The target was an MPN domain-containing protein, with this sequence: MVQMKQEFIEEMVAHAKADLPNECCGILAGPDGKVMKVYRMSNVEASPFRFVMDPGELVQIDTEAGENGWELLAIYHSHTRSEAYPSDTDVRIAGGTAGLWPDVRYVLVSLMDMDDPSVRIFDITNDVVTEEPLEVV

The starting design was an antibody Fv: VH: EVQLVESGAEVKKPGSSVKVSCKASGGSFSLHTNSWVRQAPGQGLEWMGRIFPGLGRTRYAQKFQGRVTITADESTSTAYMELSSLRSEDTAVYYCARSLNFLDFGYMAYWGQGTTVTVSS VL: QSALTQPASVSGSLGQSVTISCTGTSSDVGPLKYLSWYQQHPGKAPNLMIYDDKRASGVSNRFSGSKSGNTASLTISGLQAEDEADYYCSSLTGGTVQVFGGGTKLTVL

The predicted pose of the binder on its target:
Amino acid sequence: MVQMKQEFIEEMVAHAKADLPNECCGILAGPDGKVMKVYRMSNVEASPFRFVMDPGELVQIDTEAGENGWELLAIYHSHTRSEAYPSDTDVRIAGGTAGLWPDVRYVLVSLMDMDDPSVRIFDITNDVVTEEPLEVV
Amino acid sequence: EVQLVESGAEVKKPGSSVKVSCKASGGSFSLHTNSWVRQAPGQGLEWMGRIFPGLGRTRYAQKFQGRVTITADESTSTAYMELSSLRSEDTAVYYCARSLNFLDFGYMAYWGQGTTVTVSS
Amino acid sequence: QSALTQPASVSGSLGQSVTISCTGTSSDVGPLKYLSWYQQHPGKAPNLMIYDDKRASGVSNRFSGSKSGNTASLTISGLQAEDEADYYCSSLTGGTVQVFGGGTKLTVL
């Protein structure tokens, strides 16, 4: 169960808006399921339709989180024109990231409605998508 | 151009260990998965395990858990596979391989030439 | 026994097409992930031919791959003598470890 203050949701939404027209991506990290930091990442694809995380940044983030005693809790990315639900491509990417971070969750930020952004969180295990409650603390 | 060069052939006695090296050039060693696959004479390919050098994260096939250790030295761009408590059925060619892309560790795109390890008394 | 089943051998005449199947054999395998196909000539290292449904760099368009559920197929059209080799499929399992199929010997008649 991933828990976060409202400010972190706002940070992800702000990042998603800042990267338009492209999808954004990043990492939520903290101890014991509690988000302590949002790490904005480069989308090396620079695309409005998909994202590709920078390998070097991801290694640096994992190292920094480890030095703080934190886990990588979630990978987030934005959908610029569709709902906050994992696409088939997102599920395939989750299969790859599970090889390194098997317990990580997936947060989607939808800007389909710019005035009412949607943020949803999912477990994706063996290609099975399960939505979880987003716990604001 | 990515190239993987493995260490030379080895002849070992039962109960000993072997350590095979795999030196990479032409790519980002630390950011791509290095995998180990063996092939006994006349047999198919058998995946042993992998390492992601930049994070030091490993995964091993259940069959080899406890006997195999895969390590990497980022400063020399070299991965190592050590197999302990050798038996005659460990006689095989041992290949190292590198993944296609960062998170595509299931696609072994570049292969070493193979290292023959013979276990005999 | 492998979690991925391939026929032990297939054969075809020059210029014909053949298809090699690869099927997950237990519920623990789940959907085929990072499906890939490798060609191996005698005495040589394996060579990546197909990853998912895409050809690896330098691979002839005579090779194609498809996947549906827990079954994958490698199709080789316009068979040539040099296509005679062993072919292996590979996939990740649900536990994030890799497996190879048992391999298929292709004989070109």

It sat across a mostly helical surface. Heavy-chain Leu31, Phe52, Leu55 and Phe102 covered a largely hydrophobic patch including target Pro55, Leu58, Val59, Leu100 and Trp101, while heavy-chain Arg57 paired with target Asp62. Heavy-chain Phe105 and light-chain Tyr34 and Thr96 lay along target Gly96 and Gly99, and light-chain Lys33 formed a salt bridge with target Asp127.

All structures and outcomes here were computed predictions, not laboratory measurements. Numbering runs sequentially along each chain.

## Design 1: Heavy-chain 52, light-chain 33

Changing heavy-chain phenylalanine 52 to methionine and light-chain lysine 33 to isoleucine was expected to weaken the complex severely. The ring had rested on target Val59 and Leu100, and the lysine had paired with target Asp127. The variant could not be placed reliably, and neither substitution could be blamed alone.

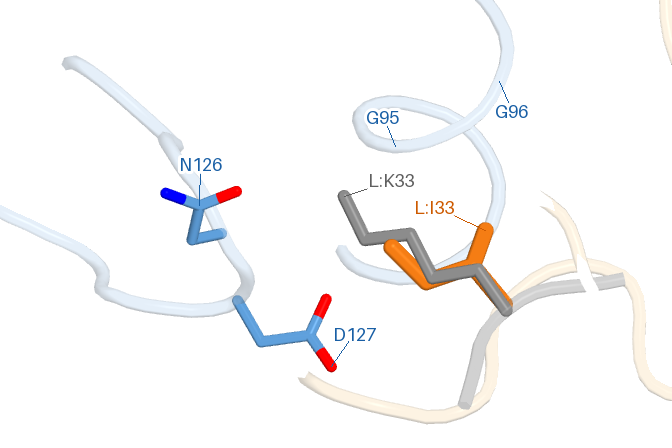
Light-chain lysine 33 (gray) to isoleucine (orange), with target Gly95, Gly96, Asn126 and Asp127 in blue. Here and below, any dashes link polar atoms that lie close in one sampled model; the discussion ignores those that don't recur across predictions.

## Design 2: Heavy-chain 55

The heavy-chain leucine 55 to phenylalanine variant brought no predicted gain or loss. The larger ring added target Leu58 and Leu100 to leucine's contacts, but heavy-chain Phe52 lost target Val59, perhaps an even trade. Leucine stayed.

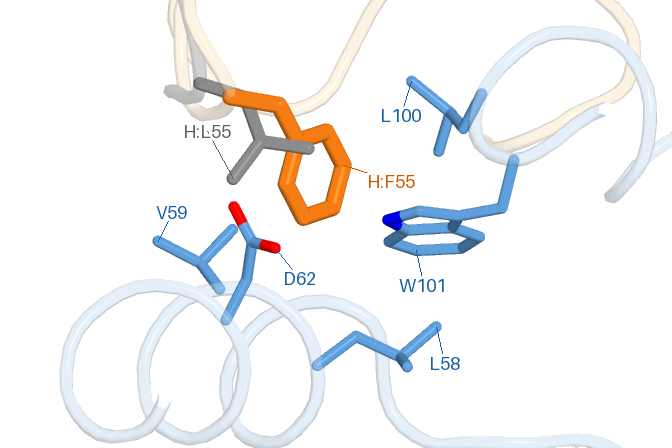
Heavy-chain leucine 55 to phenylalanine, among target Leu58, Val59, Asp62, Leu100 and Trp101.

## Design 3: Light-chain 95

The bottom line on light-chain glycine 95 to asparagine was improved predicted binding, making this the current lead. Neither residue touched the target consistently, so the contacts did not explain the gain.

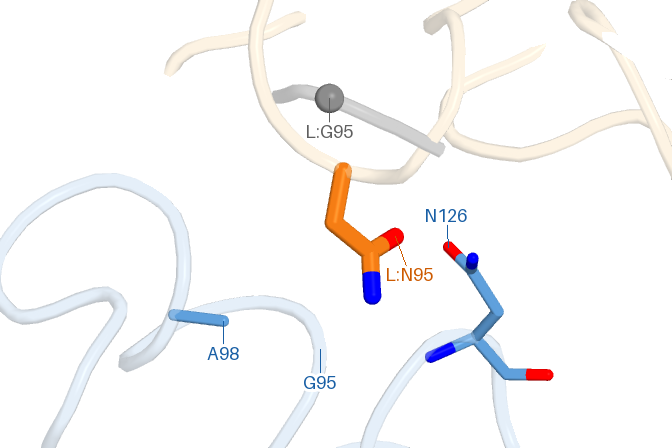
Light-chain glycine 95 to asparagine, overlaid on the new pose with target Gly95, Ala98 and Asn126.

## Design 4: Heavy-chain 57

Where heavy-chain arginine 57 was changed to valine, modelled affinity fell steeply, and arginine was retained. It had paired with target Asp62 and lain against target Leu100 and Trp101. Short, uncharged valine probably could not do the same, though there was no dependable pose to inspect.

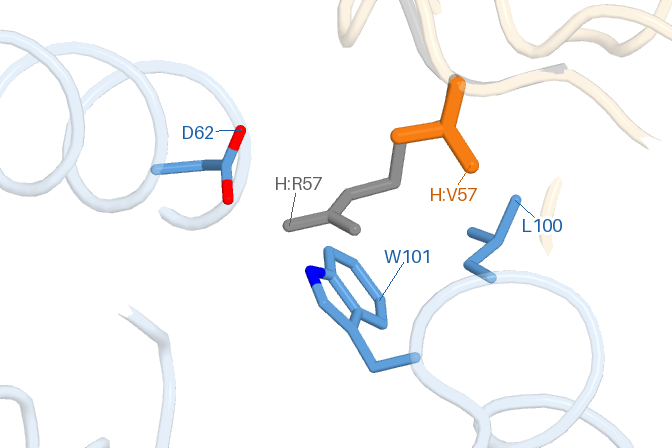
Heavy-chain arginine 57 to valine, overlaid on the earlier pose with target Asp62, Leu100 and Trp101.

## Design 5: Light-chain 33

With light-chain lysine 33 to asparagine applied, predicted binding was enhanced, and this became the current lead. The salt bridge to target Asp127 disappeared, and asparagine only grazed target Arg92. However, heavy-chain Tyr107 gained a hydrogen bond to that arginine, light-chain Tyr34 bonded to its backbone, and light-chain Leu32 met target Asp127. The shorter, neutral residue may have let its neighbours settle, outweighing a lost bond between heavy-chain Arg50 and the target Gly99 backbone.

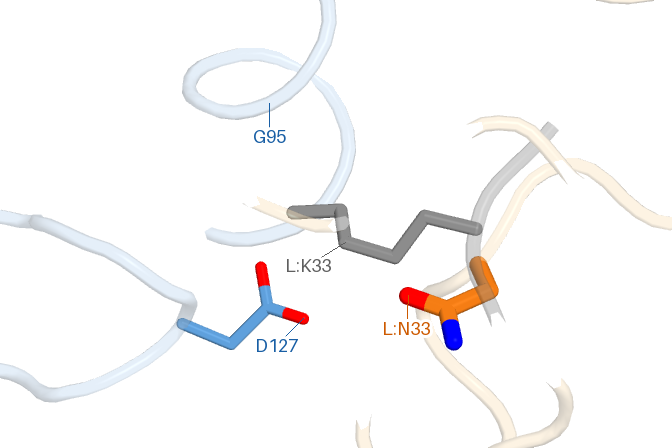
Light-chain lysine 33 to asparagine, with target Gly95 and Asp127.

## Design 6: Light-chain 96

Light-chain threonine 96 to leucine was expected to weaken the complex and was set aside. Leucine kept target Gly99 but lost target Ala98, and the neighbouring contacts just gained with target Arg92 and Asp127 vanished. A bulkier, nonpolar side chain may have fitted poorly so close to the helix.

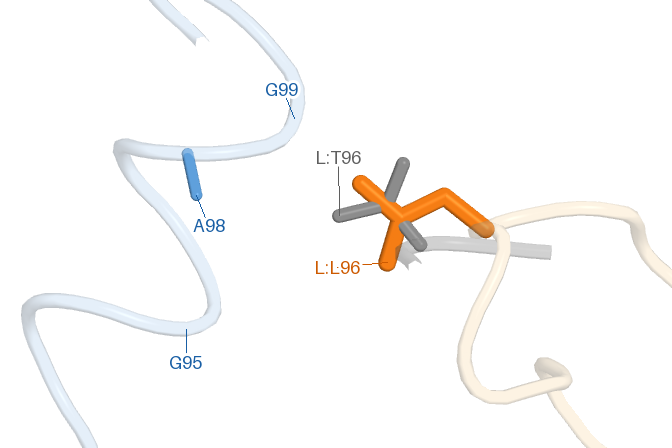
Light-chain threonine 96 to leucine, beside target Gly95, Ala98 and Gly99.

## Design 7: Heavy-chain 57, light-chain 96

The variant combining heavy-chain arginine 57 to lysine with light-chain threonine 96 to serine was computed to bind about equally and was not adopted. Lysine lost the salt bridge to target Asp62 but kept a hydrogen bond to the target Leu100 backbone. Serine only brushed the helix where threonine had packed. Both seemed tolerable, although opposing effects could have cancelled.

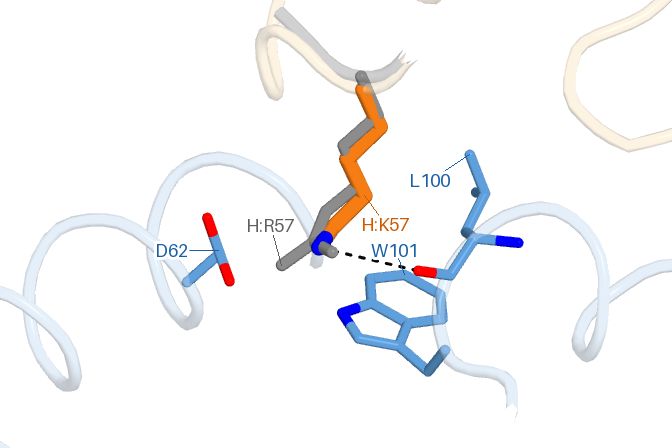
Heavy-chain arginine 57 to lysine, with target Asp62, Leu100 and Trp101.

## Design 8: Light-chain 94

The verdict on light-chain glycine 94 to phenylalanine was that predicted binding was unaffected. The ring turned a glancing contact with target Asn126 into packing, while light-chain Leu32 lost target Asp127. Extra bulk apparently bought nothing overall, and glycine remained.

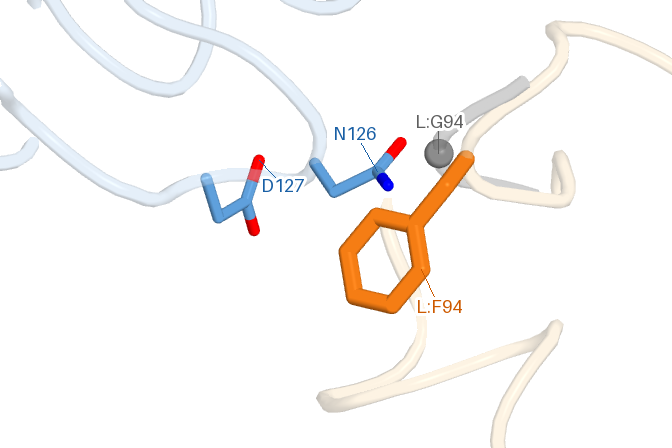
Light-chain glycine 94 to phenylalanine, near target Asn126 and Asp127.

## Design 9: Light-chain 31 and 96

Where light-chain proline 31 to arginine and threonine 96 to serine were introduced together, predicted affinity climbed sharply, and both entered the current lead. Proline had only skimmed target Arg92, whereas arginine formed a salt bridge with target Asp127. Serine exchanged packing on target Ala98 and Gly99 for hydrogen bonds to the backbones of target Gly95 and Gly96, the former through its own backbone. Glycines leave a helix's backbone accessible, which plausibly suited a small polar partner.

Elsewhere, heavy-chain Phe105 gained target Leu100 and light-chain Asn33 settled against target Arg92, though heavy-chain Tyr107 lost its bond there. This design alone could not apportion the credit.

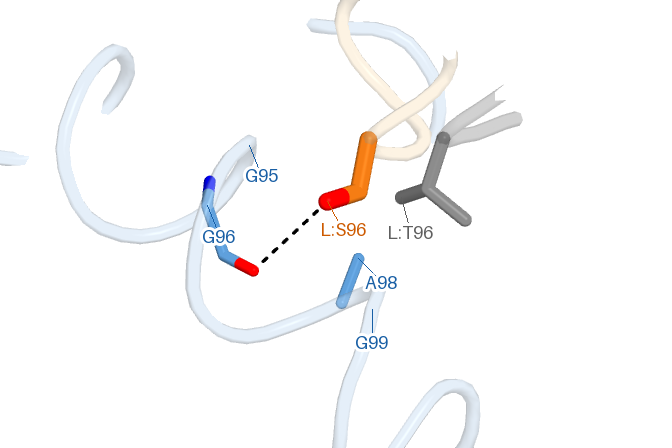
Light-chain threonine 96 to serine, with target Gly95, Gly96, Ala98 and Gly99.

## Design 10: Heavy-chain 102

With heavy-chain phenylalanine 102 to proline applied, modelled binding was enhanced, and the substitution joined the current lead. Both residues rested on target Pro55, so the contacts offered no explanation. Proline restricts backbone motion and may have steadied the third heavy-chain binding loop.

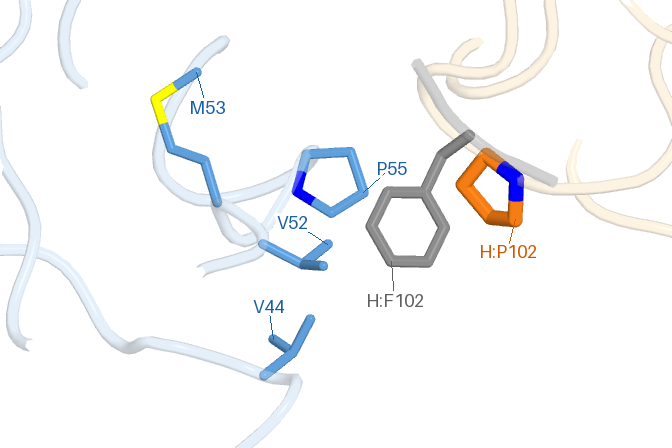
Heavy-chain phenylalanine 102 to proline, with target Val44, Val52, Met53 and Pro55.

## Design 11: Heavy-chain 52 and 57

Heavy-chain phenylalanine 52 to methionine plus arginine 57 to isoleucine was expected to weaken the complex greatly, and neither was kept. Both original residues had lain against target Leu100, with arginine also bonding to its backbone. No trustworthy pose emerged. Isoleucine resembles the valine tried earlier, but methionine had also appeared in a large loss, so either or both could have been responsible.

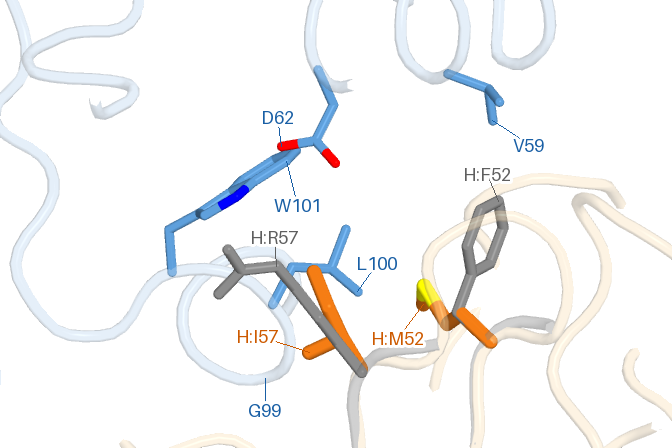
Heavy-chain arginine 57 to isoleucine and phenylalanine 52 to methionine, overlaid on the earlier pose with target Val59, Asp62, Gly99, Leu100 and Trp101.

## Design 12: Heavy-chain 31

The heavy-chain leucine 31 to valine variant showed neither gain nor loss in predicted binding. Valine held target Pro55 but gave up target Gly56, suggesting that the latter contact mattered little. The current lead kept leucine.

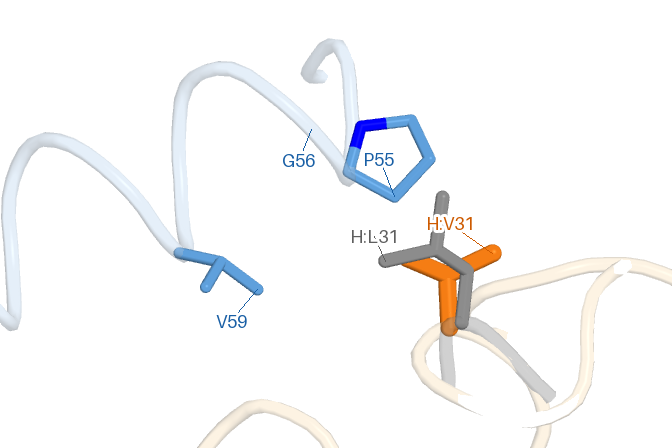
Heavy-chain leucine 31 to valine, beside target Pro55, Gly56 and Val59.

## Design 13: Heavy-chain 59

The bottom line on heavy-chain arginine 59 to methionine was essentially unchanged computed binding, so arginine stayed. Each residue merely grazed target Gly99, and the charge here probably contributed little.

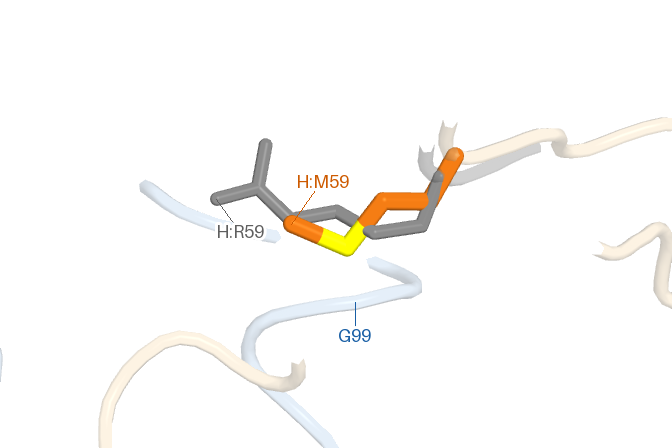
Heavy-chain arginine 59 to methionine, near target Gly99.

## Design 14: Heavy-chain 105, light-chain 94

Where heavy-chain phenylalanine 105 to methionine accompanied light-chain glycine 94 to glutamate, predicted affinity plunged, and the pair was dropped. The ring had covered target Gly96, Thr97 and Leu100, whereas methionine met target Gly99 and Leu100. Glutamate hydrogen-bonded to target Asn126, which glycine had only brushed.

The pose shifted: heavy-chain Leu103 lost target Met53 and Leu58, although heavy-chain Arg57 regained target Asp62. Losing a flat ring against the helix, or adding negative charge near target Asp127, could each have contributed.

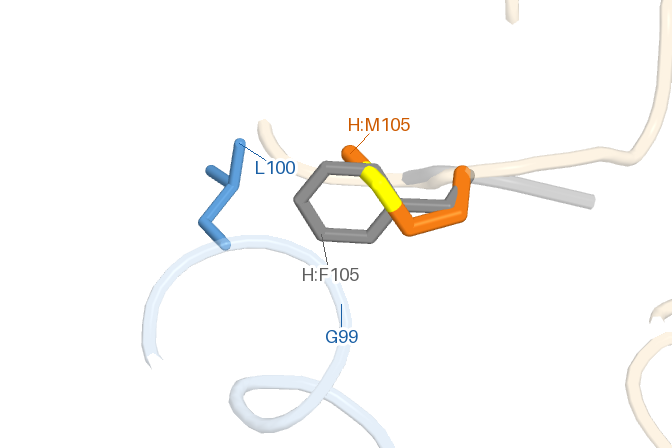
Heavy-chain phenylalanine 105 to methionine, overlaid on the new pose with target Gly99 and Leu100.

## Design 15: Heavy-chain 57

With heavy-chain arginine 57 to tyrosine applied, expected binding was reduced, and arginine remained. Tyrosine still lay against target Leu100 and Trp101 and hydrogen-bonded to target Asp62, but lost the bond to the target Leu100 backbone. Heavy-chain Leu55 and Leu103 also shed contacts. A rigid, neutral ring seemed an incomplete replacement for a flexible, basic side chain.

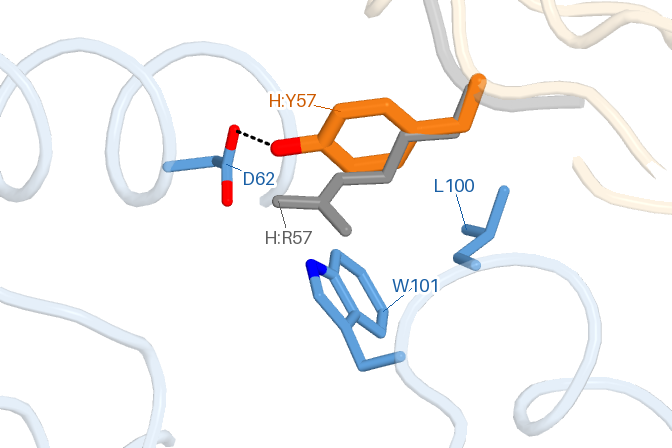
Heavy-chain arginine 57 to tyrosine, with target Asp62, Leu100 and Trp101.

## Design 16: Light-chain 31

Light-chain arginine 31 to alanine was expected to leave the complex about as strong, and the current lead stood. Alanine lost the salt bridge to target Asp127 and made no lasting contact. The gain in design 9 therefore probably owed more to light-chain Ser96, removal of the proline, or both, than to that bridge.

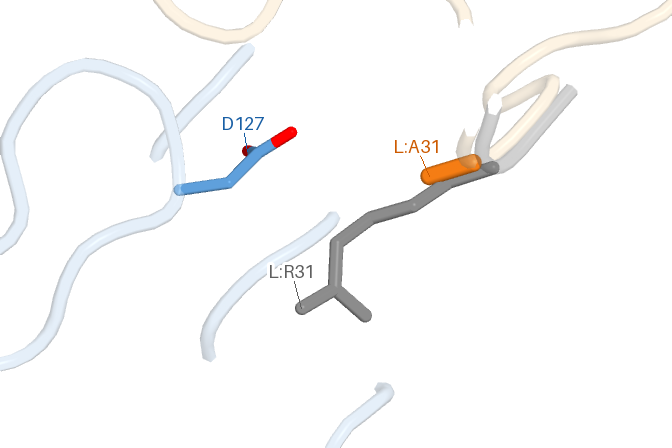
Light-chain arginine 31 to alanine, with target Asp127.

## The final design and the target's preferences

The best design overall was design 10: VH: EVQLVESGAEVKKPGSSVKVSCKASGGSFSLHTNSWVRQAPGQGLEWMGRIFPGLGRTRYAQKFQGRVTITADESTSTAYMELSSLRSEDTAVYYCARSLNPLDFGYMAYWGQGTTVTVSS VL: QSALTQPASVSGSLGQSVTISCTGTSSDVGRLNYLSWYQQHPGKAPNLMIYDDKRASGVSNRFSGSKSGNTASLTISGLQAEDEADYYCSSLTGNSVQVFGGGTKLTVL

It carried heavy-chain phenylalanine 102 to proline, together with light-chain proline 31 to arginine, lysine 33 to asparagine, glycine 95 to asparagine and threonine 96 to serine. It was predicted to bind far better than the start, with a confidently modelled interface.

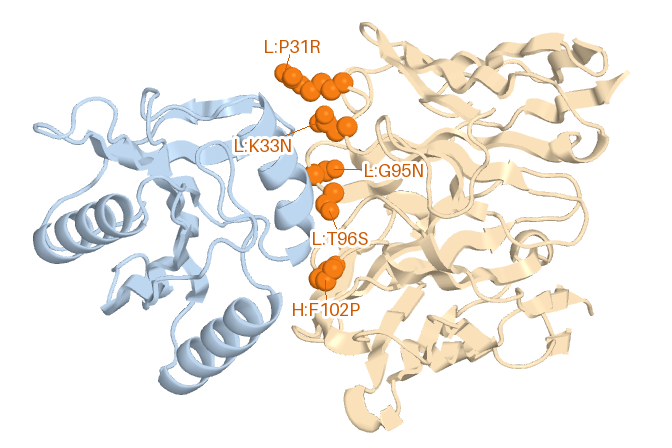
The whole final complex, with the target pale blue, the binder pale orange and side chains differing from the start as orange spheres.

The predictions favored hydrophobic heavy-chain coverage of the target: Leu31, Pro102 and Leu103 around target Pro55, and Phe52, Leu55 and Phe105 around target Leu100. At heavy-chain 57 they favored a long, basic side chain able to reach the target Leu100 backbone. On the light chain, they favored small polar residues, with Asn33 beside Tyr34 at target Arg92 and Ser96 against the backbone of target Gly95 and Gly96. Light-chain Asn95 and heavy-chain Pro102 helped without new contacts, while salt bridges to target Asp127 appeared dispensable.

They disfavored valine or tyrosine at heavy-chain 57 and leucine at light-chain 96. They also argued for keeping the rings at heavy-chain 52 and 105, although the large predicted losses with methionine there came only in paired substitutions.